Antibody Fv variants against a bacterial Cro/CI family transcriptional regulator

The target is a bacterial Cro/CI family transcriptional regulator: MRNFIPAKKRVDVSPGESVRIIRELQGLTQTQLSELCGIPQTTISGIETGRINLGVERAKALAIALRCHPAVLVFPGWEVPNAA

The starting Fv, with heavy (HC) and light (LC) chains each numbered sequentially: VH: EVQLLESGGGLVQPGGSLRLSCAASGFTFSDYAFSWVRQAPGKGLEWVSSIYGGHSPTYYADSVKGRFTISRDNSKNTLYLQMNSLRAEDTAVYYCARGQNGKGLINGPLGVWGQGTTVTVSS VL: QAVLTQPASLSASPGASASLTCTLRSGISVAFYQIYWYQQKPGSPPQYLLIYFSDSLKQQGSGVPSRFSGSKDASANAGILLISGLQSEDEADYYCMIPEFGEAVFGGGTKLTVL

Predicted complex (target, then binder):
Amino acid sequence: MRNFIPAKKRVDVSPGESVRIIRELQGLTQTQLSELCGIPQTTISGIETGRINLGVERAKALAIALRCHPAVLVFPGWEVPNAA
Amino acid sequence: EVQLLESGGGLVQPGGSLRLSCAASGFTFSDYAFSWVRQAPGKGLEWVSSIYGGHSPTYYADSVKGRFTISRDNSKNTLYLQMNSLRAEDTAVYYCARGQNGKGLINGPLGVWGQGTTVTVSS
Amino acid sequence: QAVLTQPASLSASPGASASLTCTLRSGISVAFYQIYWYQQKPGSPPQYLLIYFSDSLKQQGSGVPSRFSGSKDASANAGILLISGLQSEDEADYYCMIPEFGEAVFGGGTKLTVL
């Protein structure tokens, strides 16, 4: 990523797409992620495709397994406004 | 039957450029991710760069970022590594390796390797 | 600090077993990673051996004998390659690798000598 990509062009990702992208960047299959977090593989598939809503408890479990903050999954693309 | 063949290595002066190619055969090239991995004389394996399927996101080791560019031409079943601003520490055998099948960002096993092409950077 | 640490060399007798370790640095846990293993003989490219994630999620590479197996030692934060029934052709360099955020991180390699 370069520092000067168009700063106003948002990447519109759903929470499910965020789960998929982070899982894939860590090289995990849905089945491996299922084993880490205890969520059934079919439920992870449904979350990633948007068929199943990502709730708070599952977001916490996924965030631990994916080694990221839950906000990355629930609020993808959100940034803290500039603080001086 | 599945084969990867690197070419384009050679002797080059520091600051010079080379373009490596990796010709693939025996499988559907566009379905796979690919990596370049290098090995300096007497040293271990060092990952250099990967290119993934789909919209072809690319990743680079810090040691080559800004100097090397990985690319692919699916119509020619060929992977490329453009190497600019070469330095002595870039001297190595360069391998191409086939990664995971699929459009995702999963860097799976590097299951098939080429024979390597040698790059020597010397005055 | 290196992400993956492997001992530089290891010796073992024909017919014995060799246990090759791949230790992850502090700050990351082996529990979260699939560990890939590769063999490289002199003058040849590396060859993929196997992946280990867990006892239920592991796989041999194509044509790799079952005497090659993977495991993890959680207390040592390490992946393990076990080679049983050592044969002279097992003399080679062995590398571990983990995927990390689109990258592939290799260990430094272990030279296995079969004496």
């Amino acid at each position: 990523m370069r520092n000067f990509i168009p700063a106003k062009k948002r990447v519109d990702v759903s929470p499910g797409e965020s789960v998929r992208i982070i899982r894939e960047l860590q090289g995990l299959t849905q089945t491996q992620l299922s084993e880490l977090c205890g969520i059934p593989q079919t439920t992870i598939s449904g979350i990633e495709t948007g068929r199943i809503n990502l709730g708070v408890e599952r977001a916490k479990a996924l965030a631990i397994a994916l080694r990221c903050h839950p906000a990355v999954l629930v609020f993808p693309g959100w940034e803290v406004p500039n603080a001086a | 039957e599945v084969q990867l063949l690197e070419s384009g290595g050679g002797l080059v002066q520091p600051g010079g450029s080379l373009r490596l190619s990796c010709a693939a055969s025996g499988f559907t090239f566009s379905d796979y991710a690919f990596s370049w991995v290098r090995q300096a004389p007497g040293k271990g394996l060092e990952w250099v760069s990967s290119i993934y399927g789909g919209h072809s996101p690319t990743y680079y080791a810090d040691s080559v970022k800004g100097r090397f560019t990985i690319s692919r031409d699916n119509s020619k079943n060929t992977l490329y590594l453009q190497m600019n601003s070469l330095r002595a520490e870039d001297t190595a055998v360069y391998y191409c390796a086939r990664g995971q099948n699929g459009k995702g960002l999963i860097n799976g096993p590097l299951g098939v390797w080429g024979q390597g092409t040698t790059v020597t950077v010397s005055s | 600090q290196a992400v993956l640490t492997q001992p530089a060399s290891l010796s073992a007798s024909p017919g014995a077993s060799a246990s090759l370790t791949c230790t992850l640095r502090s700050g990351i846990s082996v529990a979260f990673y699939q560990i890939y293993w590769y063999q490289q003989k002199p003058g040849s490219p590396p060859q993929y051996l196997l992946i280990y994630f867990s006892d239920s999620l592991k796989q041999q590479g194509s044509g790799v004998p079952s005497r090659f197996s993977g495991s993890k030692d959680a207390s040592a934060n390490a992946g393990i390659l076990l080679i049983s029934g050592l044969q002279s052709e097992d003399e080679a360099d062995y590398y571990c690798m983990i995927p990390e955020f689109g990258e592939a991180v290799f260990g430094g390699g272990t030279k296995l000598t079969v004496l």

All structures and outcomes here come from computation, and none from measurement.

The first variant is HC I106Y, in CDR-H3, where isoleucine rests against target E24 and G27. It behaves in the prediction as a binder about equivalent to the start, which is kept. The tyrosine lies across target G27, L28 and T29, while the salt bridge from LC E100 to target R67 disappears, so gains and losses may cancel.

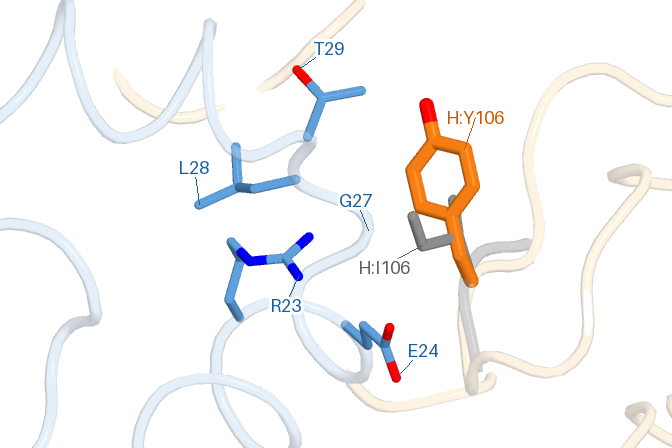
HC I106Y, with the old side chain in gray, the new one in orange, and target R23, E24, G27, L28 and T29 in blue. Throughout, dashed lines are the polar contacts of just the one model drawn; the description keeps to bonds found in a majority of the models.

LC Y33L replaces a CDR-L1 tyrosine that both packs against target R67 and hydrogen bonds to it. With the leucine in place, the binder is predicted to underperform the start by a wide margin. No reliable pose emerges. Leucine has neither a hydroxyl nor a flat ring to offer the arginine, which probably accounts for the loss.

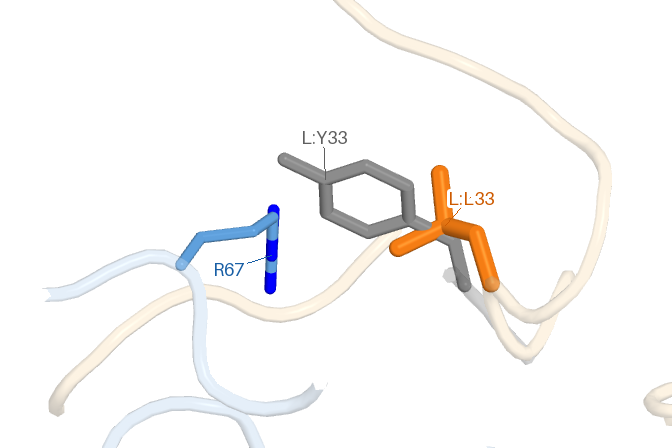
LC Y33L overlaid on the earlier pose, beside target R67.

LC L57R changes a CDR-L2 leucine lying against T31, Q32 and E35 on a target helix. One would expect this variant to bind more weakly than the start. Its placement is uncertain, so new contacts cannot be read. Although target E35 offers an opposite charge, a long, flexible arginine may cover this surface less well than a compact leucine.

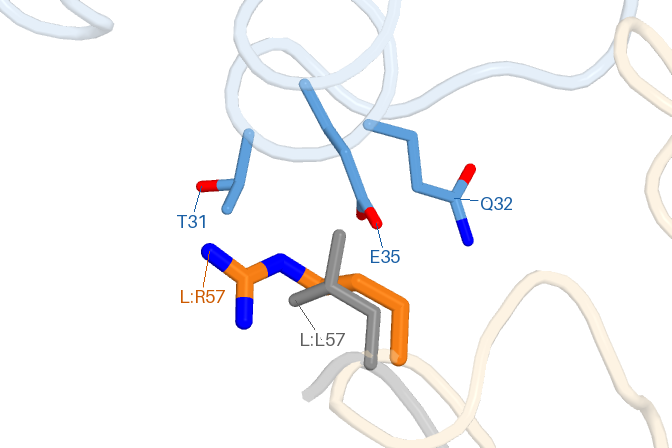
LC L57R with target T31, Q32 and E35.

HC I106Q puts an amide where isoleucine meets target E24 and G27. This variant is modelled as a severely compromised binder relative to the start, with no dependable pose. Since tyrosine is tolerated here, the position seems to need nonpolar surface more than one exact shape.

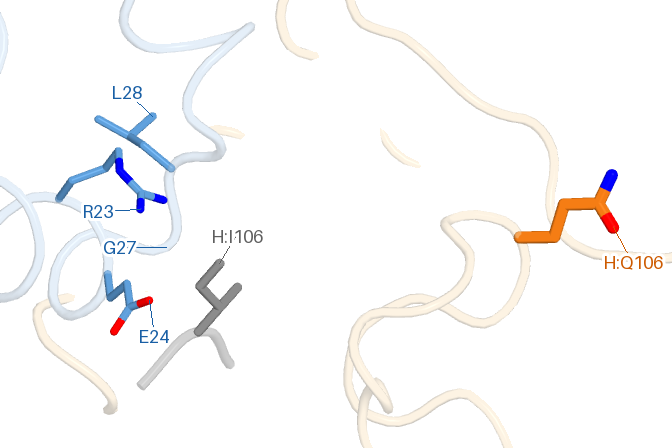
HC I106Q overlaid on the earlier pose, near target R23, E24, G27 and L28.

LC Q34N shortens a CDR-L1 side chain that hydrogen bonds to the backbone of target G27. With this edit, the binder is predicted to outperform the start, and it becomes the best design so far. Asparagine keeps the G27 bond and adds one to target Q32. Being one methylene shorter probably places the amide where it can reach both partners.

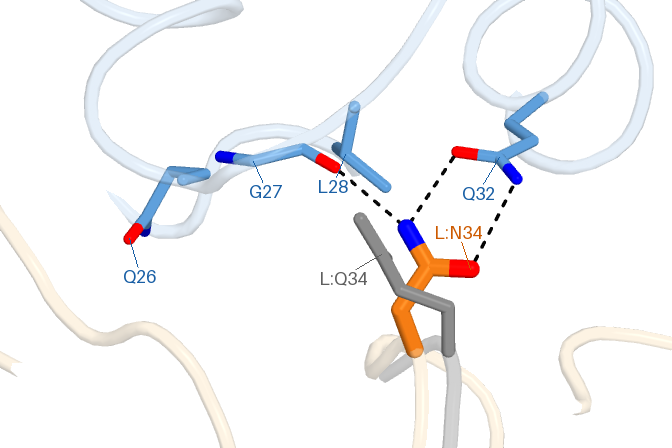
LC Q34N with target Q26, G27, L28 and Q32.

On that background, HC Y59R replaces a CDR-H2 tyrosine that leans on target L25. One would expect tighter binding than with LC Q34N alone, and the edit is carried forward. The arginine makes no persistent contact with the target, so the contacts do not explain the gain.

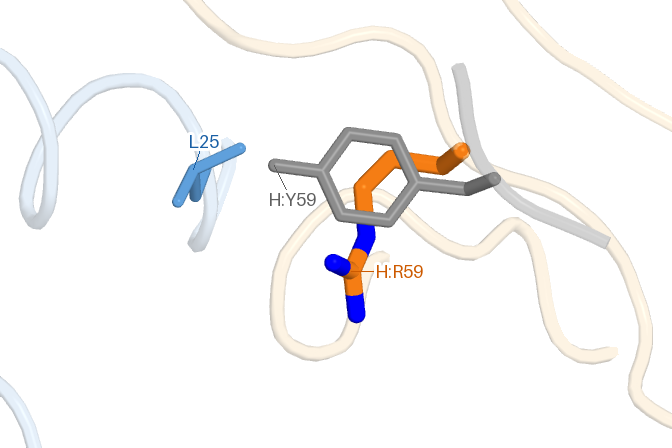
HC Y59R with target L25.

LC G102I adds a side chain to a CDR-L3 glycine whose backbone hydrogen bonds to the backbone of target L25. The variant comes out in the prediction as a poorer binder than the best design so far. The bond is gone, and isoleucine only grazes target N3 and L25. A bulky, beta-branched residue likely prevents the close approach or loop shape that glycine allows.

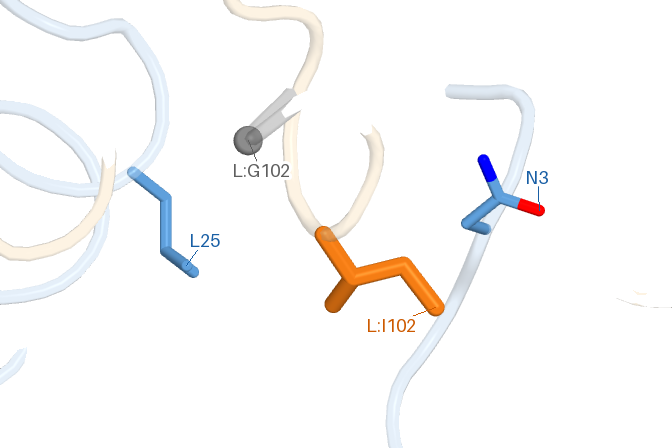
LC G102I with target N3 and L25.

LC F53D changes a CDR-L2 phenylalanine nestled among target L28, Q32, E35 and L36. With aspartate there, the binder is computed to fall far short of the best design so far, and it cannot be placed with confidence. The likely costs are the lost hydrophobic cover for the target leucines and a negative charge next to target E35.

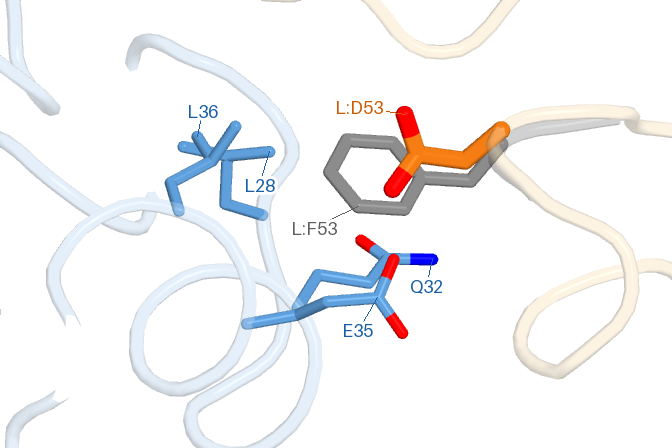
LC F53D overlaid on the earlier pose, with target L28, Q32, E35 and L36.

LC F101V alters a CDR-L3 residue that packs against target Q26 and uses its backbone to hydrogen bond to both Q26 and the target L25 backbone. One would expect it to bind more weakly than the best design so far. Valine keeps the hydrogen bonds but loses the packing, which suggests that the side chain contributes alongside the backbone.

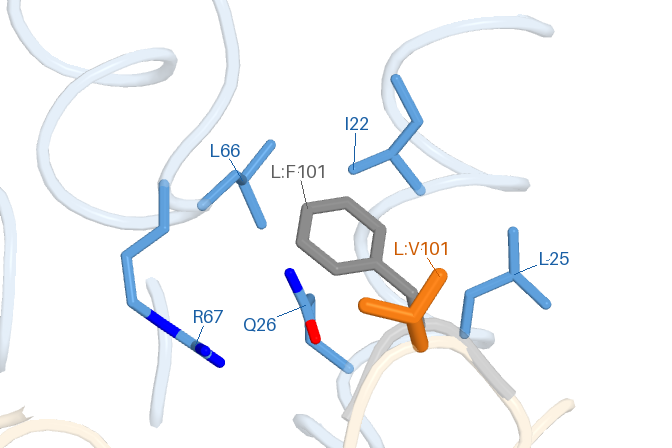
LC F101V with target I22, L25, Q26, L66 and R67.

LC N34R replaces the asparagine that bridges target Q32 and the target G27 backbone. The modelled variant behaves as a much weaker binder than the best design so far and has no trustworthy pose. Arginine is probably too large for a site where even glutamine does less well than asparagine, and its charge may be unwelcome too.

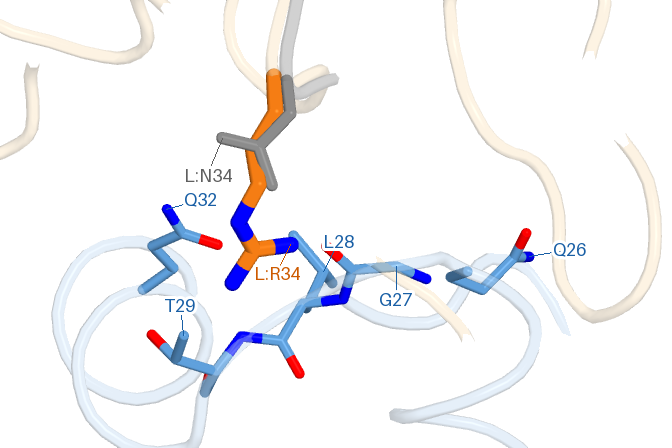
LC N34R overlaid on the earlier pose, with target Q26, G27, L28, T29 and Q32.

LC F101I tries isoleucine at the phenylalanine that sits on target Q26 and bonds through its backbone to target L25 and Q26. With it in place, the binder is predicted to trail the best design so far by a long way. The packing and bond to Q26 survive, but the backbone pairing with L25 does not. Both beta-branched replacements fare worse than phenylalanine, so the flat ring may be what lets packing and backbone pairing coexist.

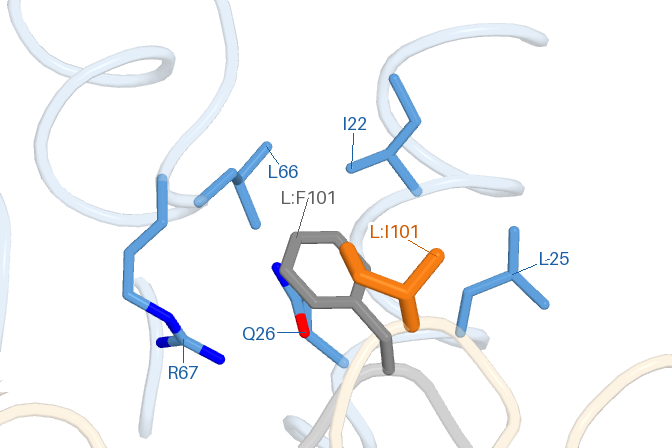
LC F101I with target I22, L25, Q26, L66 and R67.

HC N107G removes a CDR-H3 side chain that has no lasting contact with the target. One would expect this variant to bind about as tightly as the best design so far, and the edit is not kept. Glycine makes no stable contact either. Elsewhere, HC Q100 gains a hydrogen bond to the backbone of target E24 while HC L105 stops packing on that residue, plausibly an even trade.

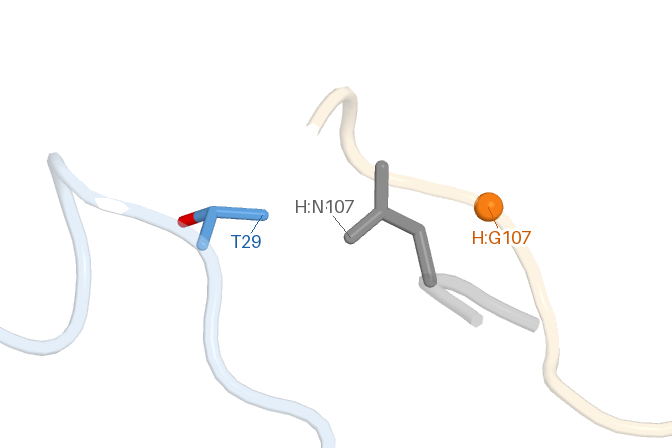
HC N107G with target T29.

HC K103N changes a CDR-H3 lysine that only brushes target E24. The variant is predicted to be a compromised binder next to the best design so far. Asparagine touches E24 just as lightly, so the contacts give no explanation. Losing a longer-range attraction between lysine and glutamate is one possibility.

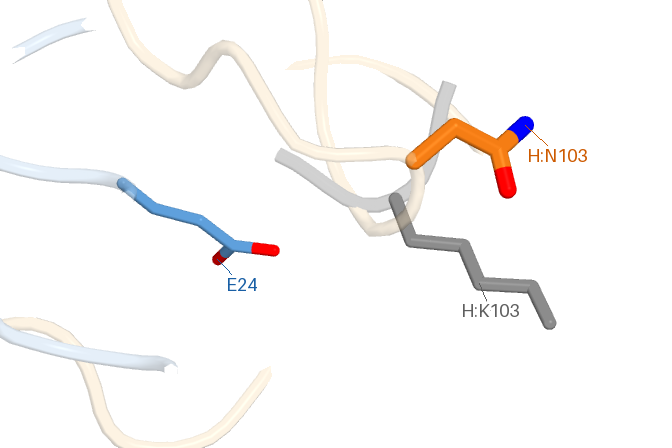
HC K103N with target E24.

LC P99I replaces a CDR-L3 proline that rests on target G27. With isoleucine in place, the binder is computed to outperform the best design so far, and the edit joins LC Q34N and HC Y59R. The new side chain packs against both target Q26 and G27, although HC L105 loses its packing on target E24. Fuller coverage of this part of the target probably outweighs that loss.

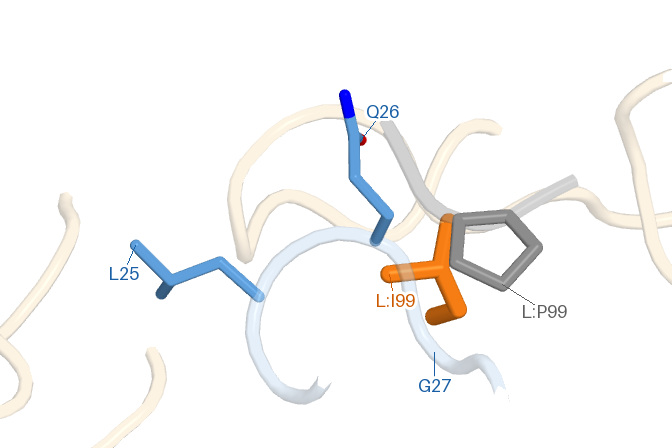
LC P99I with target L25, Q26 and G27.

LC F53N puts a neutral amide in place of the ring that contacts target L28, Q32, E35 and L36. One would expect weaker binding than for the best design so far. Asparagine barely reaches target L36, and the pose shifts. HC Y52 now packs on target E24 and L25, and HC S56 hydrogen bonds to E24, but LC F32 comes off target A65 and R67, and LC Y33 loses its bond to R67. Together with the aspartate result, this suggests that the ring anchors the LC and that a small polar residue cannot do so, charged or not.

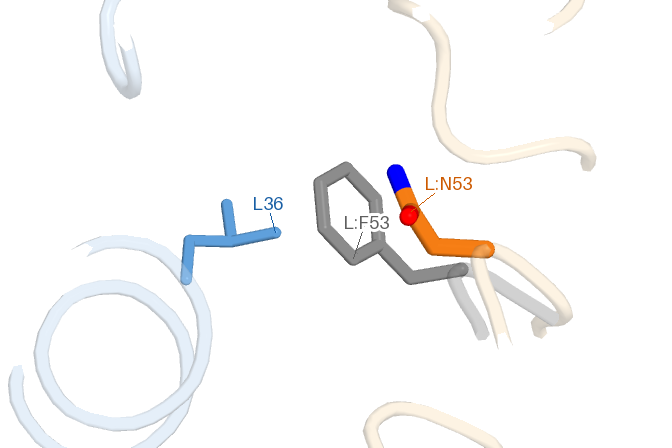
LC F53N near target L36, with the old binder overlaid on the new pose.

The best design overall is HC Y59R/LC Q34N/LC P99I, which has a confidently modelled interface and is predicted to bind far better than the start: VH: EVQLLESGGGLVQPGGSLRLSCAASGFTFSDYAFSWVRQAPGKGLEWVSSIYGGHSPTRYADSVKGRFTISRDNSKNTLYLQMNSLRAEDTAVYYCARGQNGKGLINGPLGVWGQGTTVTVSS VL: QAVLTQPASLSASPGASASLTCTLRSGISVAFYNIYWYQQKPGSPPQYLLIYFSDSLKQQGSGVPSRFSGSKDASANAGILLISGLQSEDEADYYCMIIEFGEAVFGGGTKLTVL

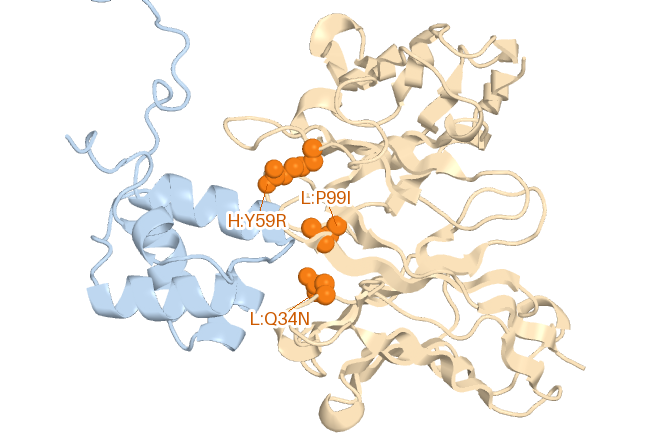
The final complex, with the target in pale blue, the binder in pale orange, and side chains that differ from the start as orange spheres.

For this target, the predictions favor an interface carried by the LC. In CDR-L1, they favor a short amide at LC 34 to bridge target G27 and Q32, tyrosine at LC 33 against target R67, and LC F32 over target L36, A65 and R67. In CDR-L2, they favor an aromatic ring at LC 53 and leucine at LC 57 along the target helix, with the hydroxyls of LC S54 and S56 bonding to target E35. In CDR-L3, they favor isoleucine at LC 99 on target Q26 and G27, LC E100 paired with target R67, and phenylalanine and glycine at LC 101 and 102 for backbone pairing with target L25. The roles of LC F32, S54, S56 and E100 rest on modelled contacts alone, since no variant changes them.

The HC matters more than its contacts suggest: the predictions prefer arginine to tyrosine at HC 59, lysine to asparagine at HC 103, and isoleucine or tyrosine to glutamine at HC 106. On the LC, they disfavor small polar residues at 53, arginine at 34 or 57, leucine at 33, and beta-branched side chains at 101 or 102.